How does a protein grip a surface that mixes oily side chains with the polar backbone of a strand? It must shield the first from water without leaving the second short of hydrogen bonds. That is the problem facing a nanobody directed at an SGNH hydrolase-type esterase domain-containing protein from Morganellaceae.

The target: MLDWQRYAEQFSFEKYDTVYVILGTNDHVQISEKEKYTSKVRHFIQTIKARNQNVIWLLPPTLKDPTKNRLLDNTRHAIMTASQIEGITTVDTRTVLGETYKDAIDGTTVRTKDGIHITPNGALLTVTELLF

The starting binder: QVQLVESGGGLVQAGGSLRLSCAASGFTFSYYSMHWYRQAPGKEREWVAAIFSTGDRTHYADSVKGRFTISRDNAKNTVYLQMNSLKPEDTAVYYCNVLMVTDAGFLFSYWGQGTQVTVSS

Predicted structure:
Amino acid sequence: MLDWQRYAEQFSFEKYDTVYVILGTNDHVQISEKEKYTSKVRHFIQTIKARNQNVIWLLPPTLKDPTKNRLLDNTRHAIMTASQIEGITTVDTRTVLGETYKDAIDGTTVRTKDGIHITPNGALLTVTELLF
Amino acid sequence: QVQLVESGGGLVQAGGSLRLSCAASGFTFSYYSMHWYRQAPGKEREWVAAIFSTGDRTHYADSVKGRFTISRDNAKNTVYLQMNSLKPEDTAVYYCNVLMVTDAGFLFSYWGQGTQVTVSS
Repeated sequence: MLDWQRYAEQFSFEKYDTVYVILGTNDHVQISEKEKYTSKVRHFIQTIKARNQNVIWLLPPTLKDPTKNRLLDNTRHAIMTASQIEGITTVDTRTVLGETYKDAIDGTTVRTKDGIHITPNGALLTVTELLF
Repeated sequence: QVQLVESGGGLVQAGGSLRLSCAASGFTFSYYSMHWYRQAPGKEREWVAAIFSTGDRTHYADSVKGRFTISRDNAKNTVYLQMNSLKPEDTAVYYCNVLMVTDAGFLFSYWGQGTQVTVSS
């Protein structure tokens, strides 16, 4: 979480029309940690919104390793709660990328080799399909 | 500084054709996918077409499939929209868009100024 704040300081968010956030895919939030994680996500959203009000958070997709998916619902719920409080839109990437893990859709590789992250083409496909 | 400049719009009779261009600068054009959007008077902005960075994959809205073709020339930093069999409902301001991806978990969207297309019946 703190790494996100310091990393985000490197970008000039204000010069773009929309900022999409695809962070949190590797954050395994225990149920006891949800409130703390929610607060940190809220603070991060506030940091971005201070520079660009057009923020959309892409919720974590399903991961290749099923043992790593167990806690992602906690992560998704915390991000959704923080986003609702801070007035930004969330997008459920699973509606495009699948409820179950897929490394490609229609011949396009959408997941990185680590089975965790979304490729640039996967992010493009997700944003295109969900926003229109 | 990112810049997208659309051109090629104009007035055309129904059934006619136009080719739009979008000249890009201020980023490494060949790394990013490009989009066309349009906005008709009194309506919400509508996605029209997308082309992946290598040019090998394209996607179209159902309303334009078979009539519009998106293409790119990475040597000229330019994306095109060939519009054939134009209809009055294609009348809109057409916008070029880039979605830039960072390795840090952000995507950024940037829009051009737009070019007007008017299709008379």

All structures and outcomes here are computed predictions, plausible but untested by experiment. Residues are numbered sequentially along each chain, not by an antibody scheme. Each round mutates the template, the best design so far, and only improvements are carried forward.

## Round 1: T102A

Thr102, in the binder's CDR3 loop, rests against target Phe11. What impact does T102A have?

Predicted binding strength increases, and the mutation joins the template. Alanine keeps the contact, while binder Asp103 and Gly105 now reach target Tyr7. Perhaps losing a branched side chain lets the loop settle.

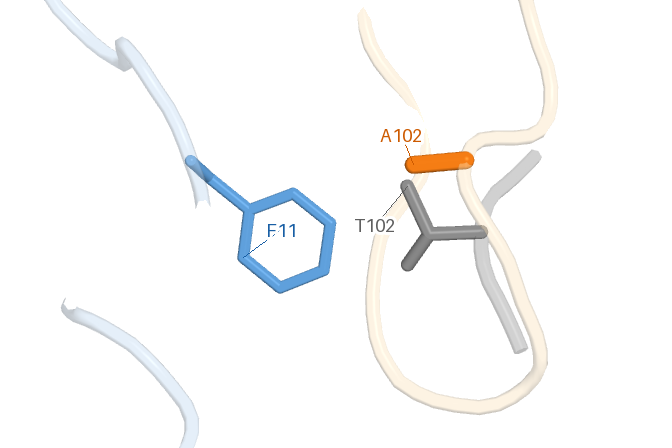
T102A beside target Phe11, with the old side chain gray, the new one orange and target residues blue. The close-ups each come from a single predicted structure, whose polar contacts are dashed; the description keeps to bonds found in a majority of the models.

## Round 2: F108L

Binder Phe108 lies among target Phe11, Phe13, Tyr16 and Val19. What does F108L do?

It leaves modelled binding about unchanged. Leucine gives up Phe11 but holds the rest, suggesting that a hydrophobic side chain needs no ring here.

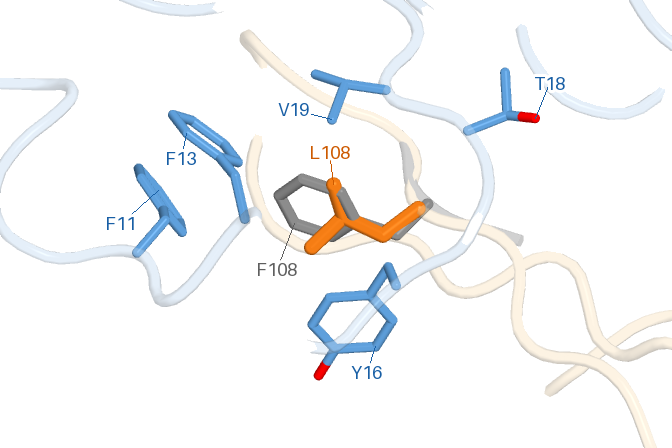
F108L among target Phe11, Phe13, Tyr16 and Val19.

## Round 3: G105A

The backbone of binder Gly105 hydrogen-bonds to target Tyr7 and Ile22. Does G105A help or hurt?

Neither, by prediction. Alanine keeps the Ile22 bond and trades the Tyr7 bond for packing against target Tyr7 and Leu23, apparently an even exchange.

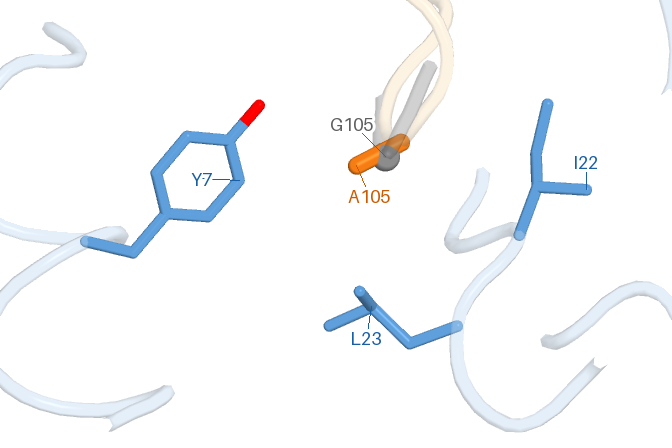
G105A with target Tyr7, Ile22 and Leu23.

## Round 4: R57T, F106W and S109N

In the binder's CDR2, Arg57 hydrogen-bonds to target Asp106 and Thr108. In CDR3, Phe106 sits in a target pocket including Tyr7, Phe11, Phe13 and Phe44, and Ser109 pairs with the backbone of target Asp17 and Thr18. Are R57T, F106W and S109N together beneficial?

No, they are predicted to be severely detrimental, and the binder can no longer be placed reliably. Tryptophan may overfill the pocket, but no single mutation can be blamed.

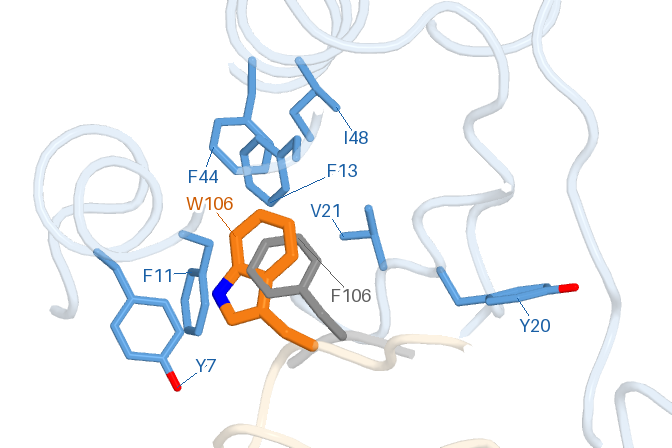
F106W with target Tyr7, Phe11, Phe13, Val21 and Phe44.

## Round 5: M100L, G105A and F108L

Binder Met100 touches target Tyr16, while Gly105 and Phe108 sit as described above. Is it true that combining M100L, G105A and F108L would impair recognition?

Not true: predicted recognition improves, and all three enter the template. Leu100 stays against target Tyr16, Ala105 and Leu108 repeat their earlier contacts, and binder Ser109 gains packing with target Thr18. Since G105A and F108L are each neutral alone, the gain may come from M100L or from the combination.

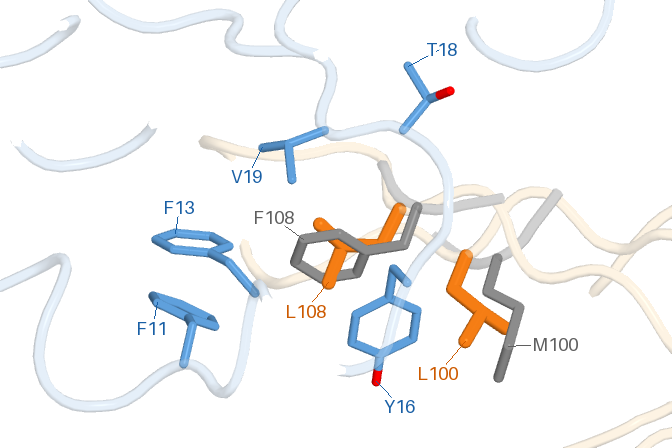
F108L and M100L with target Phe11, Phe13, Tyr16 and Val19.

## Round 6: Y31H, D103E and Y110F

The binder's Tyr31, in CDR1, grazes target Pro120, its Asp103 hydrogen-bonds to target Tyr7, and its Tyr110 leans on target Tyr16. What impact do Y31H, D103E and Y110F have?

Computed binding strength is essentially unaffected. His31 stays peripheral, Glu103 shifts to target Phe11, and Phe110 keeps its partner. Binder Arg57 gains a salt bridge to target Asp106, so an attractive new contact need not mean a better design.

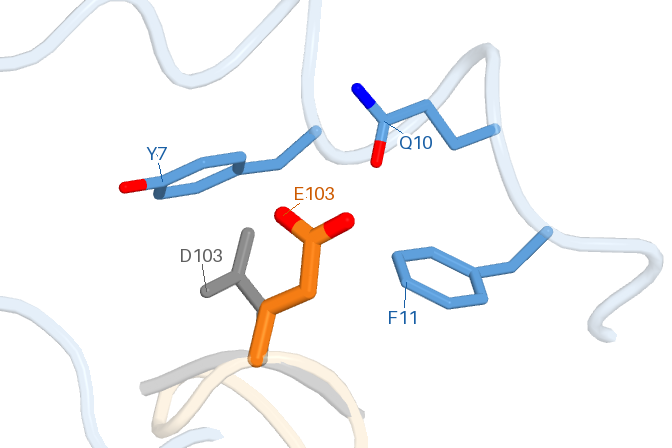
D103E near target Tyr7, Gln10 and Phe11.

## Round 7: S33V

Binder Ser33, in CDR1, has no lasting contact with the target in this template. What does S33V do?

It enhances predicted binding and is kept. Valine makes no steady contact at this stage either, so the contacts leave the gain unexplained.

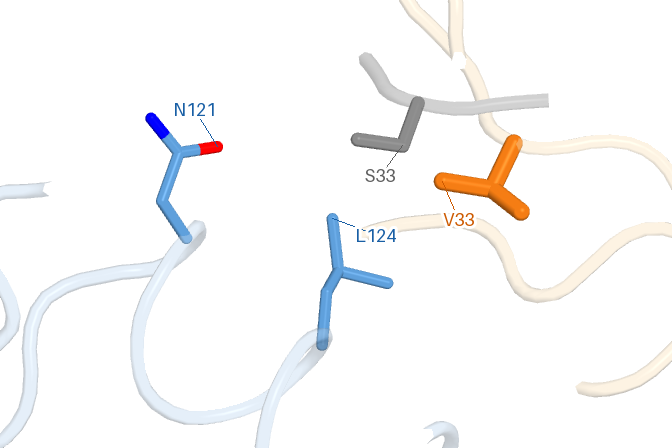
S33V near target Asn121 and Leu124.

## Round 8: Y110F

Binder Tyr110 still leans on target Tyr16. Does Y110F alone help or hurt?

Neither, in the model. Phenylalanine makes the same contact, so the hydroxyl probably contributes little.

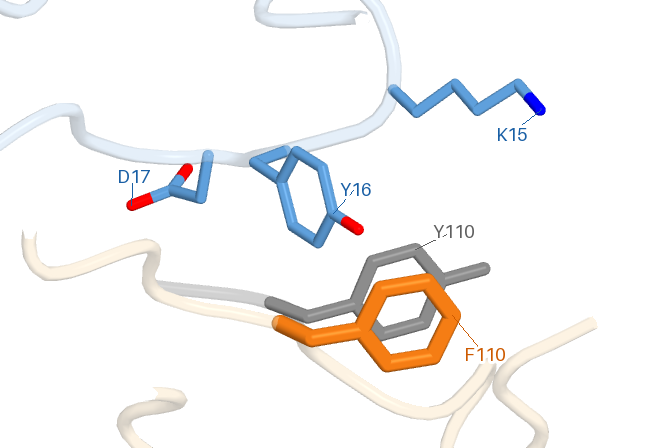
Y110F beside target Lys15, Tyr16 and Asp17.

## Round 9: D103G

Binder Asp103 hydrogen-bonds to target Tyr7 and lies against both it and Phe11. Can D103G be regarded as beneficial?

Yes, it is predicted to be, and the template takes it. Glycine only brushes those rings, but the backbone of binder Ala104 now bonds to Tyr7, and binder Phe106 reaches target Ala8. Glycine's flexibility may let its neighbors fit better, and it also removes a charge from oily surroundings.

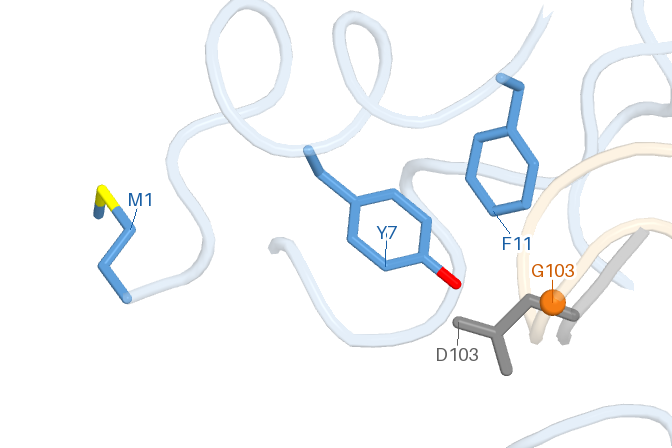
D103G with target Met1, Tyr7 and Phe11.

## Round 10: R57F, G103H and S109E

Binder Arg57 now only skims target Asp106, Leu125 and Glu129. Binder Gly103 brushes target Tyr7 and Phe11, and binder Ser109 pairs with the target strand. Would R57F, G103H and S109E impair recognition?

Yes, predicted recognition is greatly impaired. Phe57 hardly engages, although His103 hydrogen-bonds to target Tyr7 and Glu109 adds a bond to target Thr18. Meanwhile binder Tyr32, Ala50 and Phe52 lose contacts. Larger side chains may be displacing the binder, but their effects cannot be separated.

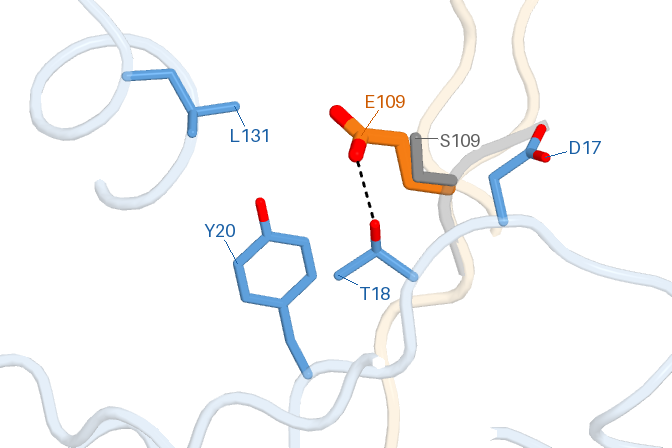
S109E with target Asp17, Thr18, Tyr20 and Leu131.

## Round 11: L107Y

Binder Leu107 pairs with the backbone of target Tyr20 and nestles among that residue, Ile22, Ala123, Leu124 and Val127. What is the impact of L107Y?

Predicted binding strength decreases. Tyrosine keeps the pairing and hydrogen-bonds to the backbone of target Ile118, but loses Leu124 and Val127. A long, flat, polar-tipped side chain probably fits this hollow less well than leucine.

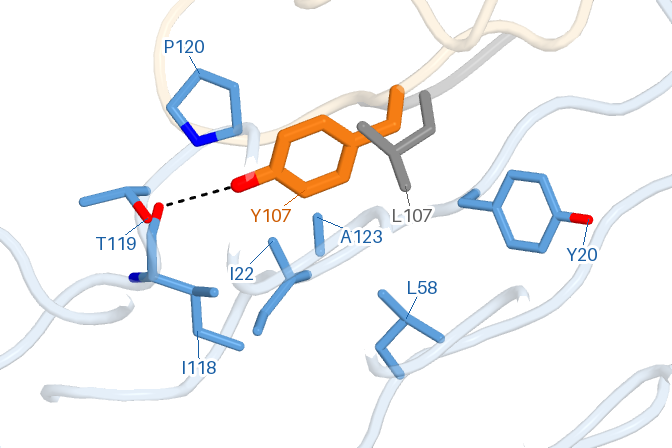
L107Y among target Tyr20, Ile22, Ile118 and Ala123.

## Round 12: A104G

Binder Ala104 hydrogen-bonds through its backbone to target Tyr7. What does A104G do?

Computed binding stays much the same. Glycine preserves the bond, so the methyl group seems dispensable.

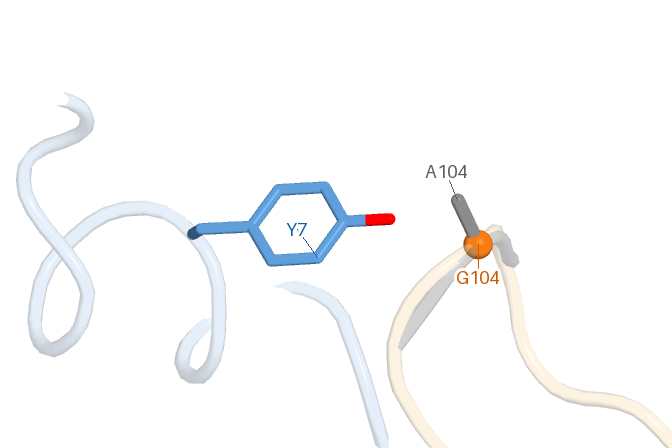
A104G beside target Tyr7.

## Round 13: G103W

Binder Gly103 makes only glancing contact with target Tyr7 and Phe11. Does G103W help or hurt?

It hurts predicted binding badly. Tryptophan meets target Trp4 and Phe11, but binder Ala102 loses Phe11 and binder Ala104 loses its bond to Tyr7. The likely cost is a loop shape that glycine permits and bulk disturbs.

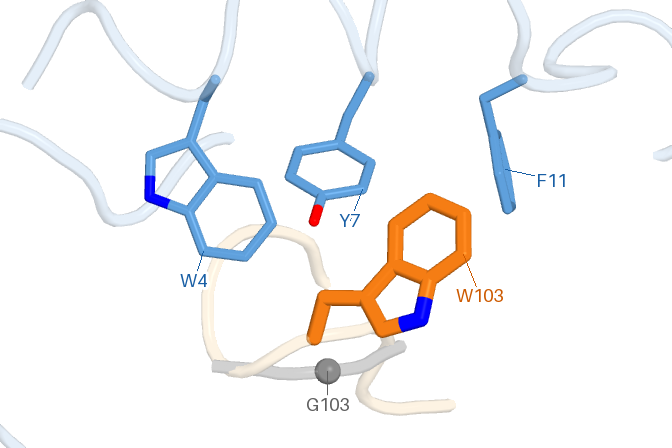
G103W with target Trp4, Tyr7 and Phe11.

## Round 14: F29S

Binder Phe29, in CDR1, makes no consistent contact with the target. Is F29S beneficial?

Yes, by prediction, and it enters the template. Serine also stays clear, but binder Tyr31 settles onto target Pro120 and Asn121, and binder Val2 reaches target Tyr16, while some contacts with target Leu124 and Phe132 lapse. The effect is presumably indirect, perhaps a rearrangement of CDR1.

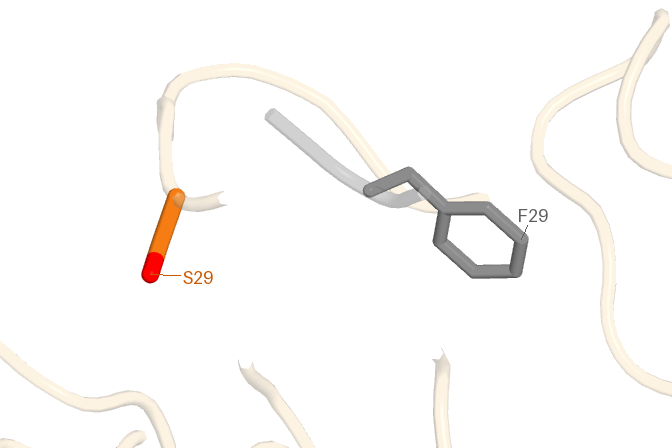
F29S, with the old binder laid onto the new pose and no target residue close enough to draw.

## Round 15: Y31M

Binder Tyr31 now rests on target Pro120 and Asn121. Is it true that Y31M would impair recognition?

Not true: modelled recognition stays steady. Methionine covers the same residues, suggesting that this patch does not require an aromatic ring.

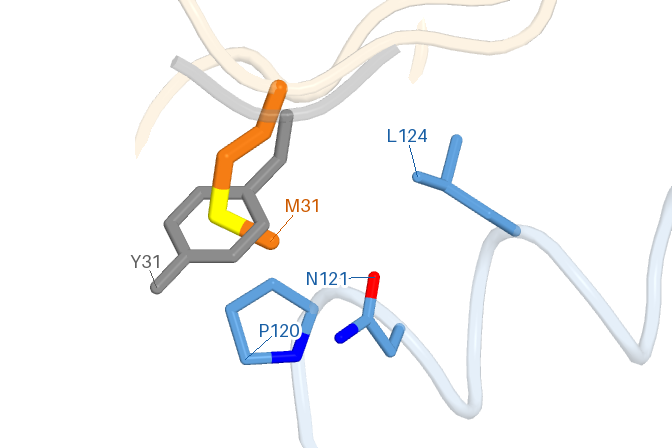
Y31M near target Pro120, Asn121 and Leu124.

## Round 16: S109A

Binder Ser109 pairs with target Asp17 and Thr18. What impact does S109A have?

Expected binding strength is about the same. Alanine retains the hydrogen bonds, which run from backbone to backbone and so should not need serine's hydroxyl.

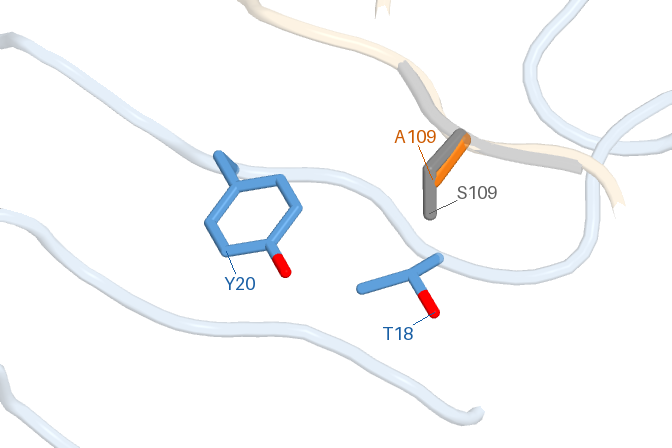
S109A beside target Thr18 and Tyr20.

## Round 17: Y31F, L107A and L108I

The binder's Tyr31 covers target Pro120 and Asn121, its Leu107 fills the hollow between target Tyr20 and Val127, and its Leu108 meets target Phe13, Tyr16 and Val19. What do Y31F, L107A and L108I do together?

They sharply impair predicted binding. Phe31 and Ile108 keep their partners, but Ala107 retains only target Tyr20. An emptied hollow is the likeliest cause, although L107A is not tested alone.

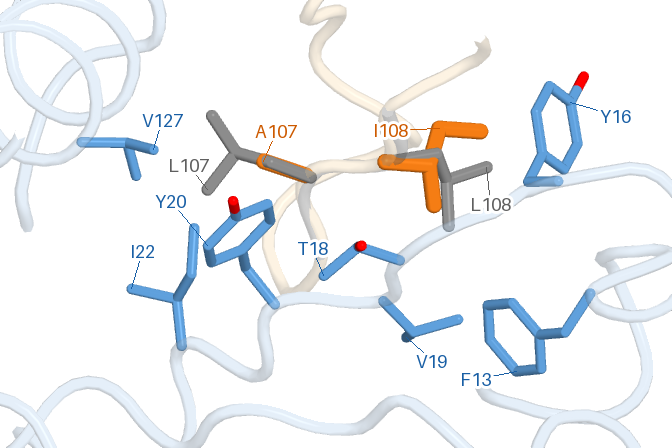
L107A and L108I with target Phe13, Tyr16, Val19, Tyr20, Ile22 and Val127.

## Round 18: S109D

Binder Ser109 still holds target Asp17 and Thr18 by its backbone. Does S109D help or hurt?

Neither, as computed. Aspartate keeps the pairing and adds hydrogen bonds to target Thr18 and Tyr20, but brings its negative charge close to Asp17. Attraction and repulsion may cancel.

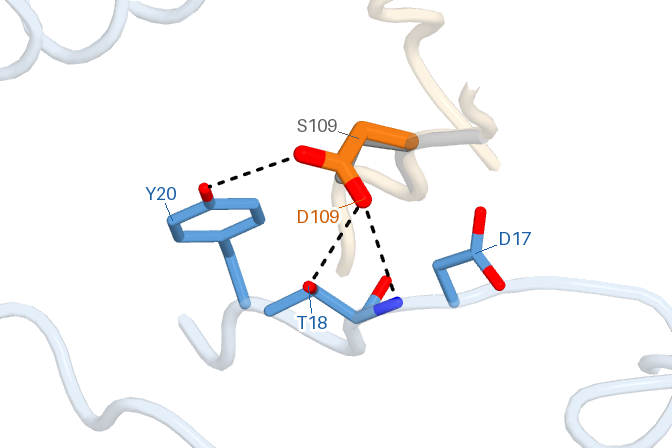
S109D with target Asp17, Thr18 and Tyr20.

## What does this target want?

The best design is the template from round 14, carrying F29S, S33V, M100L, T102A, D103G, G105A and F108L. Its predicted binding is far better than that of the starting binder.

Its sequence: QVQLVESGGGLVQAGGSLRLSCAASGFTSSYYVMHWYRQAPGKEREWVAAIFSTGDRTHYADSVKGRFTISRDNAKNTVYLQMNSLKPEDTAVYYCNVLLVAGAAFLLSYWGQGTQVTVSS

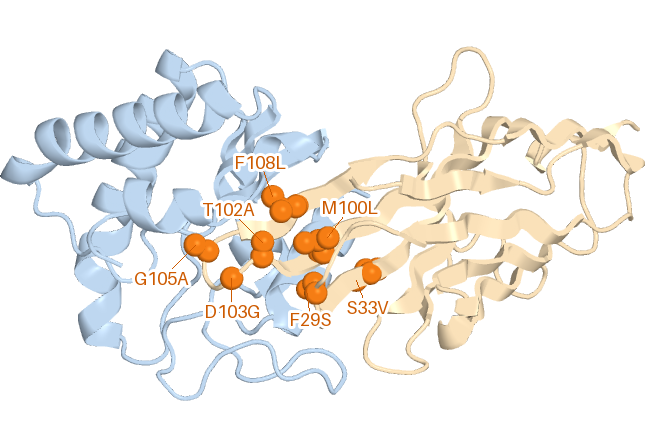
The final complex, with the target pale blue, the binder pale orange and side chains that differ from the start as orange spheres.

The predictions favor a CDR3 that lies along the target's strand, with binder positions 105, 107 and 109 bonding to the backbone of target Ile22, Tyr20, Thr18 and Asp17. Hydrophobic binder side chains flank this pairing: Phe106 in the aromatic pocket, Leu107 between strand and helix, and leucine or phenylalanine at 108. Binder positions 31, 104, 109 and 110 tolerate the single changes tried.

They also favor small residues earlier in the loop, alanine at 102 and glycine at 103, and, for less clear reasons, Ser29 and Val33 in CDR1. They argue against bulk at 103 and tyrosine at 107. Alanine at 107, tryptophan at 106 and replacement of Arg57 are suspect too, though seen only in combinations. Above all, the predictions favor preserving the loop's fit over adding contacts with larger side chains.